User: A tyrosine whose backbone hydrogen-bonds to two binder loops marks this site on a bacterial DUF1653 domain-containing protein. The binder is a nanobody, numbered sequentially rather than by an antibody scheme.

Target: MVHREMSTIKPGIYKHYKNKNYKVLCEATHSESGETVVVYQCLYGDNSIWVRPKEMFLELVAVDGIKIPRFAYVSAVDEK

Starting nanobody: DVQLVESGGGLVQAGGSLRLSCAASGFTYDSYYDYWGRQAPGKGREWVSGIYSVLGLTAYASSVKGRFTISRDNAKNTLYLQMNNLKPEDTALYYCARIDYSANSPPIRYWGQGTQVTVSS

Modelled complex:
Amino acid sequence: MVHREMSTIKPGIYKHYKNKNYKVLCEATHSESGETVVVYQCLYGDNSIWVRPKEMFLELVAVDGIKIPRFAYVSAVDEK
Amino acid sequence: DVQLVESGGGLVQAGGSLRLSCAASGFTYDSYYDYWGRQAPGKGREWVSGIYSVLGLTAYASSVKGRFTISRDNAKNTLYLQMNNLKPEDTALYYCARIDYSANSPPIRYWGQGTQVTVSS
């Protein structure tokens, strides 16, 4: 069962493939669809908070003919 | 002083198996993405399979899914590709690559020189 739902996402700093950093806060359940979403915050601009389905957050994306992580974990965050 | 060195390529008959290795040395980052690519004669590079160090997630190109298995031995800092049920169209130069991630810089990409796999029909 290679494509089972992933374990709870690790909170921390993630790097998007376009080289922007985000803080992953938690997982949540979308009340209407039942999908698991990842809740994350831009570490640039207005620091807005976004959600994305967990499968899409963790998927590989095609960039210049190769597939790389959409988001890659970088480090933990000190939440003070 | 970072280095990626592939080995394990060779000539094999269709239906056979090979295991490729990619030894990594000199790397210091804990968050990285390792992958295998291949390049057949006269064709562009094709991503084959990747493994993401932090979450252990693996993925495969549709052309190799079910036949190839990517894995890592973290103690040896070595990436593997087990290739089963090989077909002539799998003939290519196979290379490993690593993308290192940090908060304060763009990702750094590294490539090995490759190891030839030739599958005879």

What do the answers rest on?

Expert: Every structure and outcome here is a computed view of the interface, not a measurement.

User: The binder's L57, in CDR2, rests against target L58. With L to N at position 57, does the mutant bind less well than the start?

Expert: No, it is predicted to bind better and becomes the best design so far. N57 hydrogen-bonds to the backbone of target L58 and touches L60. That polar link may explain the gain, though contacts also shift elsewhere.

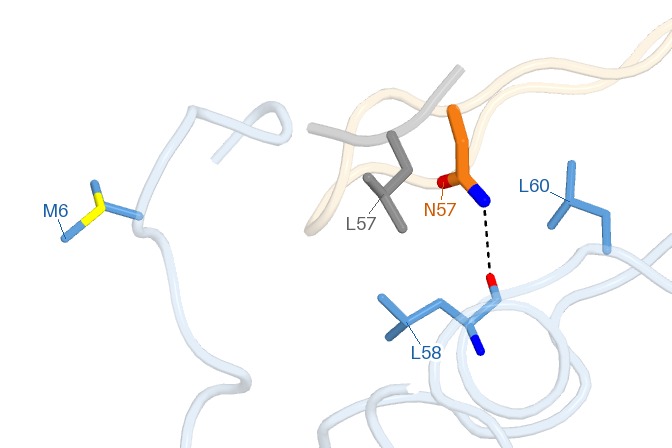
L to N at position 57, with the old side chain gray, the new one orange and target M6, L58 and L60 blue. Dashes in these pictures mark polar contacts in a single prediction; the text counts only contacts that most of the models share.

User: S31, in CDR1, hydrogen-bonds to the backbone of target Y73. Is S to T at position 31 a gain or a loss?

Expert: Seemingly a loss, as modelled. T31 keeps the bond and touches target Y73 and V74, but binder N57 leaves target L60. The added methyl may nudge the binder out of position.

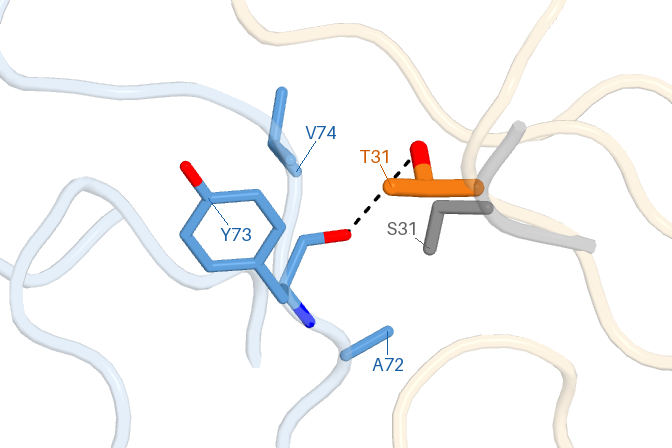
S to T at position 31, with target A72, Y73 and V74.

User: S102, in CDR3, bonds through its backbone to target K15. Tell me if S to N at position 102, together with S to D at position 31, compromises binding.

Expert: Yes, predicted binding is severely compromised. N102 keeps its bond, while D31 trades the bond to target Y73 for packing there and a salt bridge with K10. Losing that bond may be costly, but neither change is isolated.

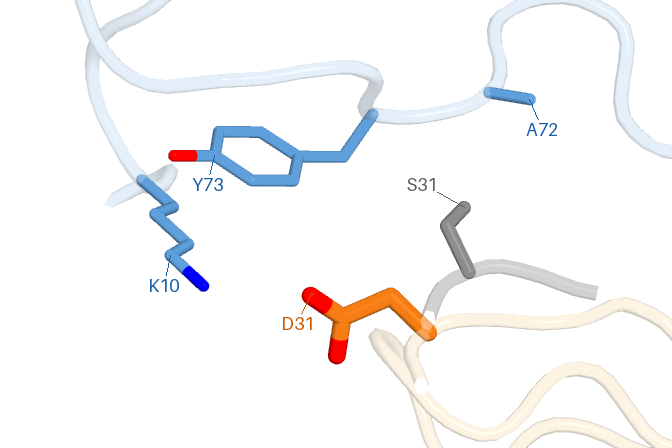
S to D at position 31, with target K10, A72 and Y73.

User: Y52, in CDR2, lies against target P69 and A72 and bonds to the Y73 backbone. Label Y to Q at position 52 as gain, loss or neutral.

Expert: A predicted gain, and it is carried forward. Q52 keeps only the P69 contact. Binder S31 now nestles against target Y73 and V74, and binder W47 against target L60, while binder L55 and N57 lose contacts. Removing the ring may let the interface settle differently.

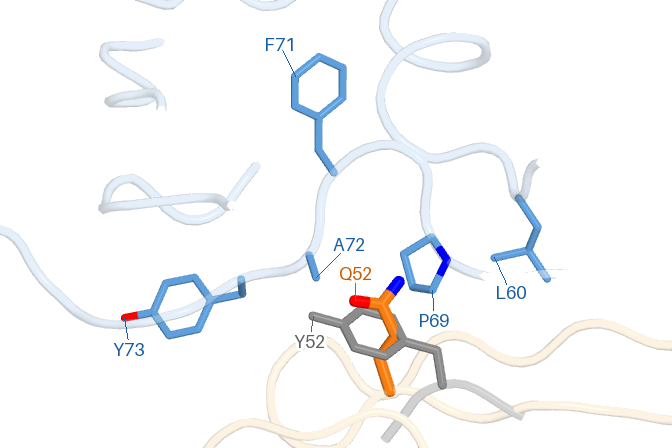
Y to Q at position 52, with target P69, A72 and Y73.

User: Y33, in CDR1, covers target K67, I68 and P69 and bonds to the K67 backbone. Does Y to I at position 33 make the binder stickier?

Expert: No, it is predicted to be far less sticky. I33 reaches only P69, and binder W47 also loses its bond to target K67. Isoleucine probably lacks the reach and the hydroxyl needed along this strand.

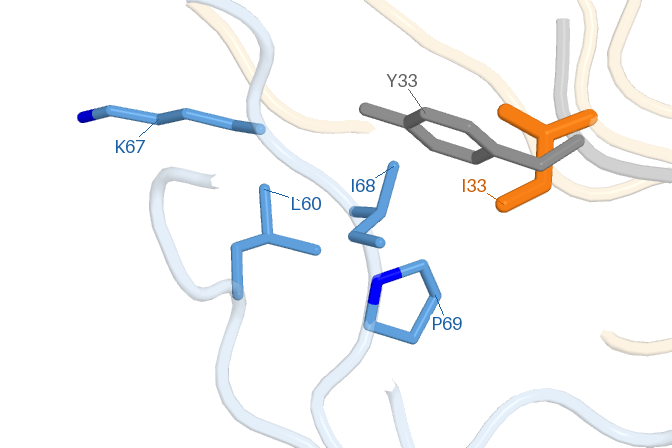
Y to I at position 33, with target K67, I68 and P69.

User: Binder Q52 touches target P69. With Q to D at position 52, does the mutant bind less well than the best design so far?

Expert: Yes, less well in the prediction. D52 makes no lasting contact, and binder L55 loses target Y73. Aspartate is probably too short, and its charge may suit this nonpolar patch poorly.

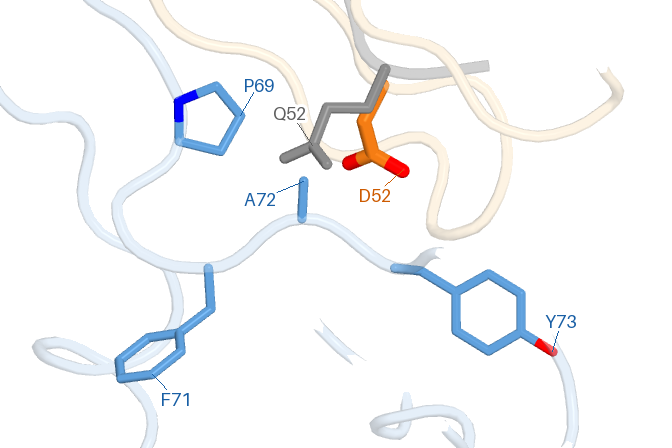
Q to D at position 52, with target P69, F71, A72 and Y73.

User: P107, in CDR3, leans on target K15. Is P to Q at position 107, with Q to I at position 52, a gain or a loss?

Expert: A large predicted loss. I52 still meets target P69, but Q107 only grazes Y17 and N19, and CDR2 loses contacts with target K10 and Y73. Proline may brace the loop, though either change could be responsible.

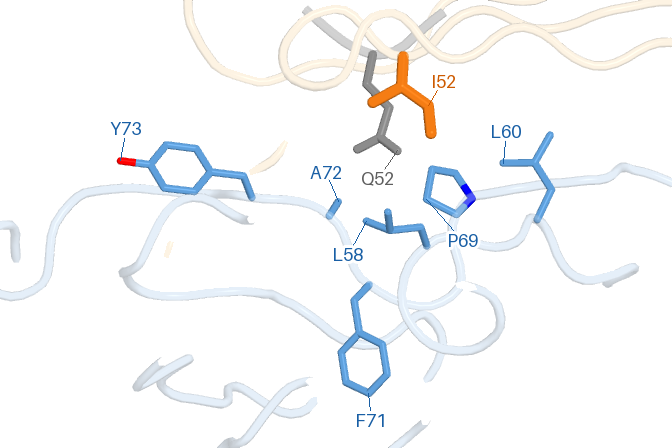
Q to I at position 52, with target L60, P69 and Y73.

User: Binder P106 only brushes target N19. Tell me if P to S at position 106 compromises binding.

Expert: No, predicted binding is intact but no better, so proline stays. S106 hydrogen-bonds to N19, perhaps merely replacing a bond to water.

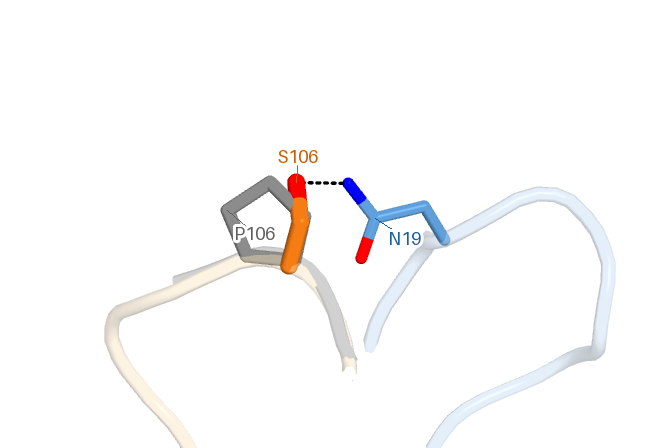
P to S at position 106, with target N19.

User: At that same light contact, label P to N at position 106 as gain, loss or neutral.

Expert: Neutral, as computed, and not kept. N106 also just skims target N19, suggesting that this side chain contributes little.

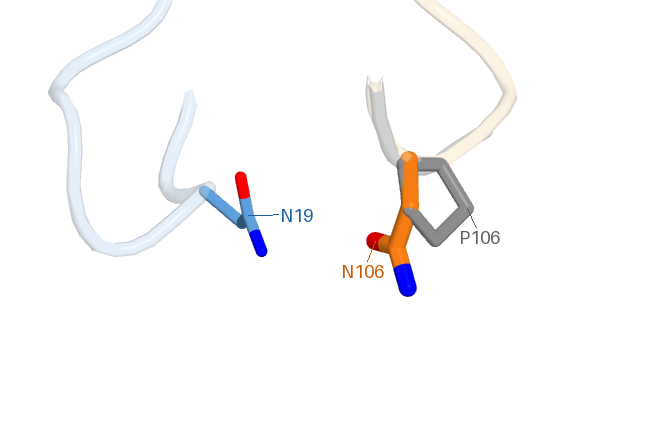
P to N at position 106, with target N19.

User: Binder S102 bonds to target K15, and binder R109 grazes target I66 and I68. Do S to Y at position 102 and R to F at position 109 make the binder stickier?

Expert: No, it is modelled as about equally sticky, and neither is kept. Y102 retains the backbone bond and F109 finds no stable partner, so the rings seem to add no useful packing.

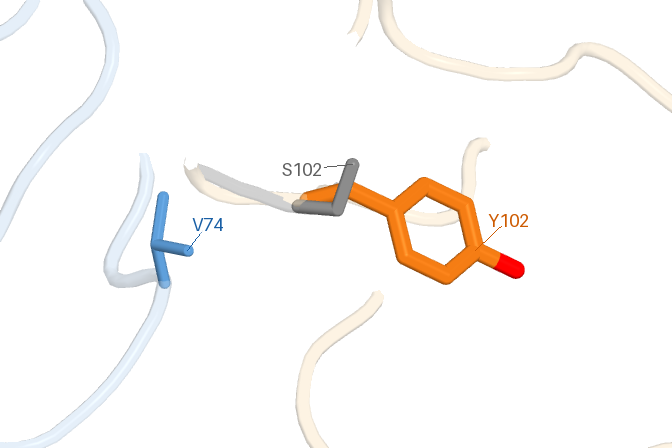
S to Y at position 102, with target V74.

User: The backbone of binder A103 bonds to target N21. With A to I at position 103 and R to Q at position 109, does the mutant bind less well?

Expert: No, it is predicted to bind better, and both changes join the best design so far. I103 keeps the backbone bond, and Q109 just brushes target I66. These contacts don't explain the gain, and neither change can be credited alone.

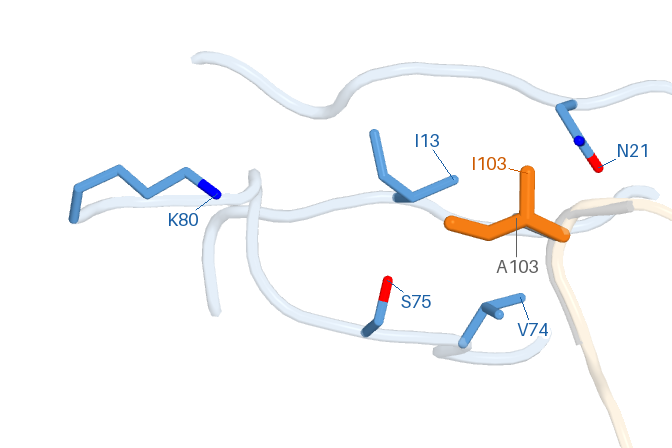
A to I at position 103, with target I13, N21 and V74.

User: Binder Y35 sits against target I66. Is Y to F at position 35 a gain or a loss?

Expert: Seemingly neither; the prediction is a wash, so tyrosine stays. F35 still meets I66, as binder W111 now does. The hydroxyl looks dispensable against this hydrophobic residue.

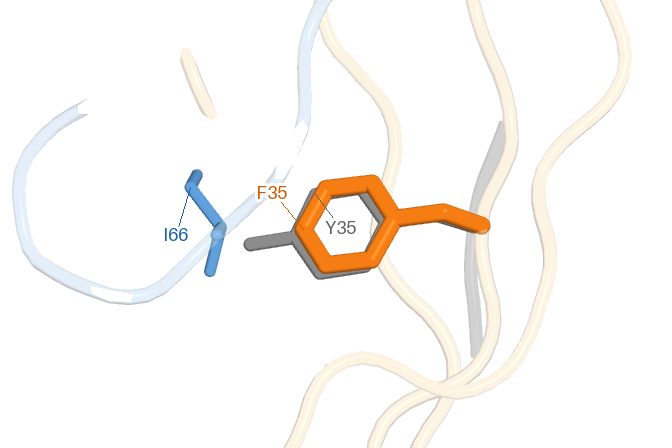
Y to F at position 35, with target I66.

User: Binder S102 still has its backbone bond to target K15. Tell me if S to V at position 102 compromises binding.

Expert: No, binding is expected to hold steady, and serine stays. V102 keeps the bond, and binder I103 picks up target I13. A bond made by the backbone probably leaves the side chain free to vary.

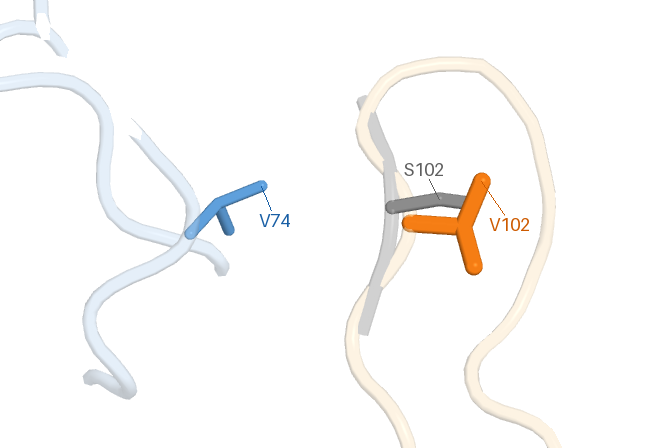
S to V at position 102, with target V74.

User: Binder Q52 rests on target P69. Label Q to I at position 52, this time alone, as gain, loss or neutral.

Expert: A predicted loss. I52 touches target L60 as well as P69, and packing grows elsewhere, but binder V54 and L55 lose target K10 and Y73 respectively. The branched side chain may displace CDR2 where flexible glutamine fits.

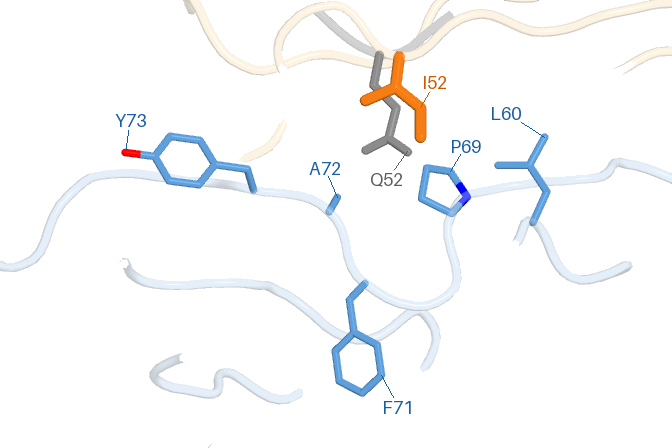
Q to I at position 52, with target L60, P69 and Y73.

User: Binder Y33 spans target K67 to P69. Does Y to V at position 33 make the binder stickier?

Expert: No, less sticky by prediction. V33 touches only P69, and both it and binder W47 lack the bonds to the target K67 backbone. As with isoleucine, a short nonpolar side chain seems unable to replace tyrosine.

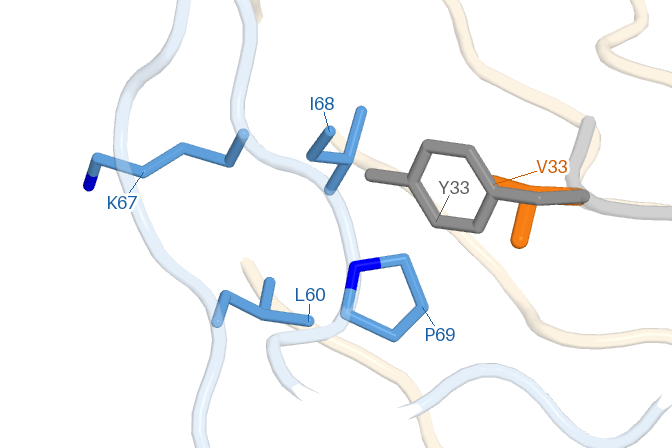
Y to V at position 33, with target K67, I68 and P69.

User: Binder S105 bonds through its backbone to target K15. With S to Q at position 105, does the mutant bind less well?

Expert: No, it is predicted to bind about as well, and the change is not kept. Q105 makes the same bond, which probably depends little on the side chain.

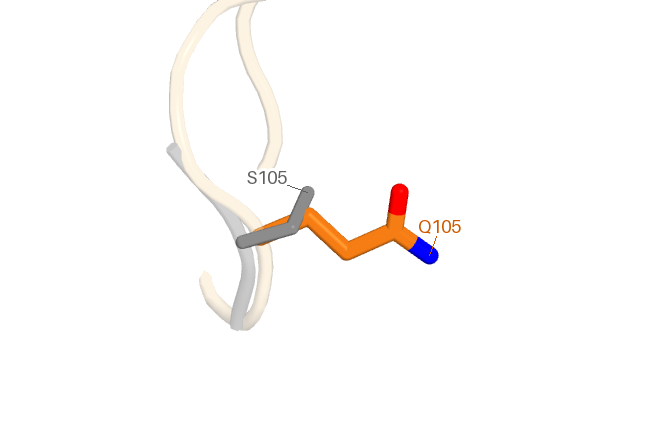
S to Q at position 105, with no target residue close enough to be drawn.

User: Which design is best overall?

Expert: The one with Y to Q at position 52, L to N at position 57, A to I at position 103 and R to Q at position 109. It is predicted to bind far better than the start, with a confidently modelled interface.

Its sequence: DVQLVESGGGLVQAGGSLRLSCAASGFTYDSYYDYWGRQAPGKGREWVSGIQSVLGNTAYASSVKGRFTISRDNAKNTLYLQMNNLKPEDTALYYCARIDYSINSPPIQYWGQGTQVTVSS

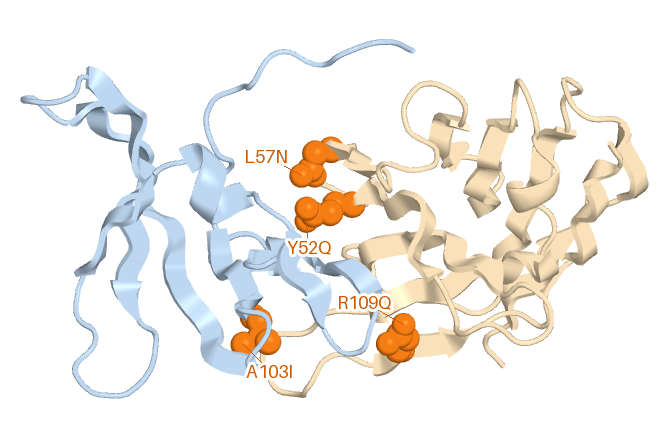
The final complex, with the target pale blue, the binder pale orange and side chains that differ from the start as orange spheres.

User: What does this target want from a binder?

Expert: The predictions favor aromatic cover of the target strand from I66 to P69. Binder Y33 and framework W47 combine packing with bonds to that strand's backbone, while either tyrosine or phenylalanine serves at position 35. They also favor a small serine at binder position 31, bonded to the backbone of target Y73, and neutral, flexible glutamine at 52, reaching target P69.

CDR3 holds target K15 and N21 through the backbone of binder positions 102, 103 and 105, with Y101 and P107 resting on K15. Side chains at 102, 105 and 106 have room to vary. Binder I103 and Q109 are favored as a pair, and N57 helps when introduced, although its contacts do not persist.

The predictions argue against short aliphatic residues at 33, threonine at 31, and tyrosine, aspartate or isoleucine at 52. Aspartate at 31 and glutamine at 107 are suspect, but appear only alongside other changes.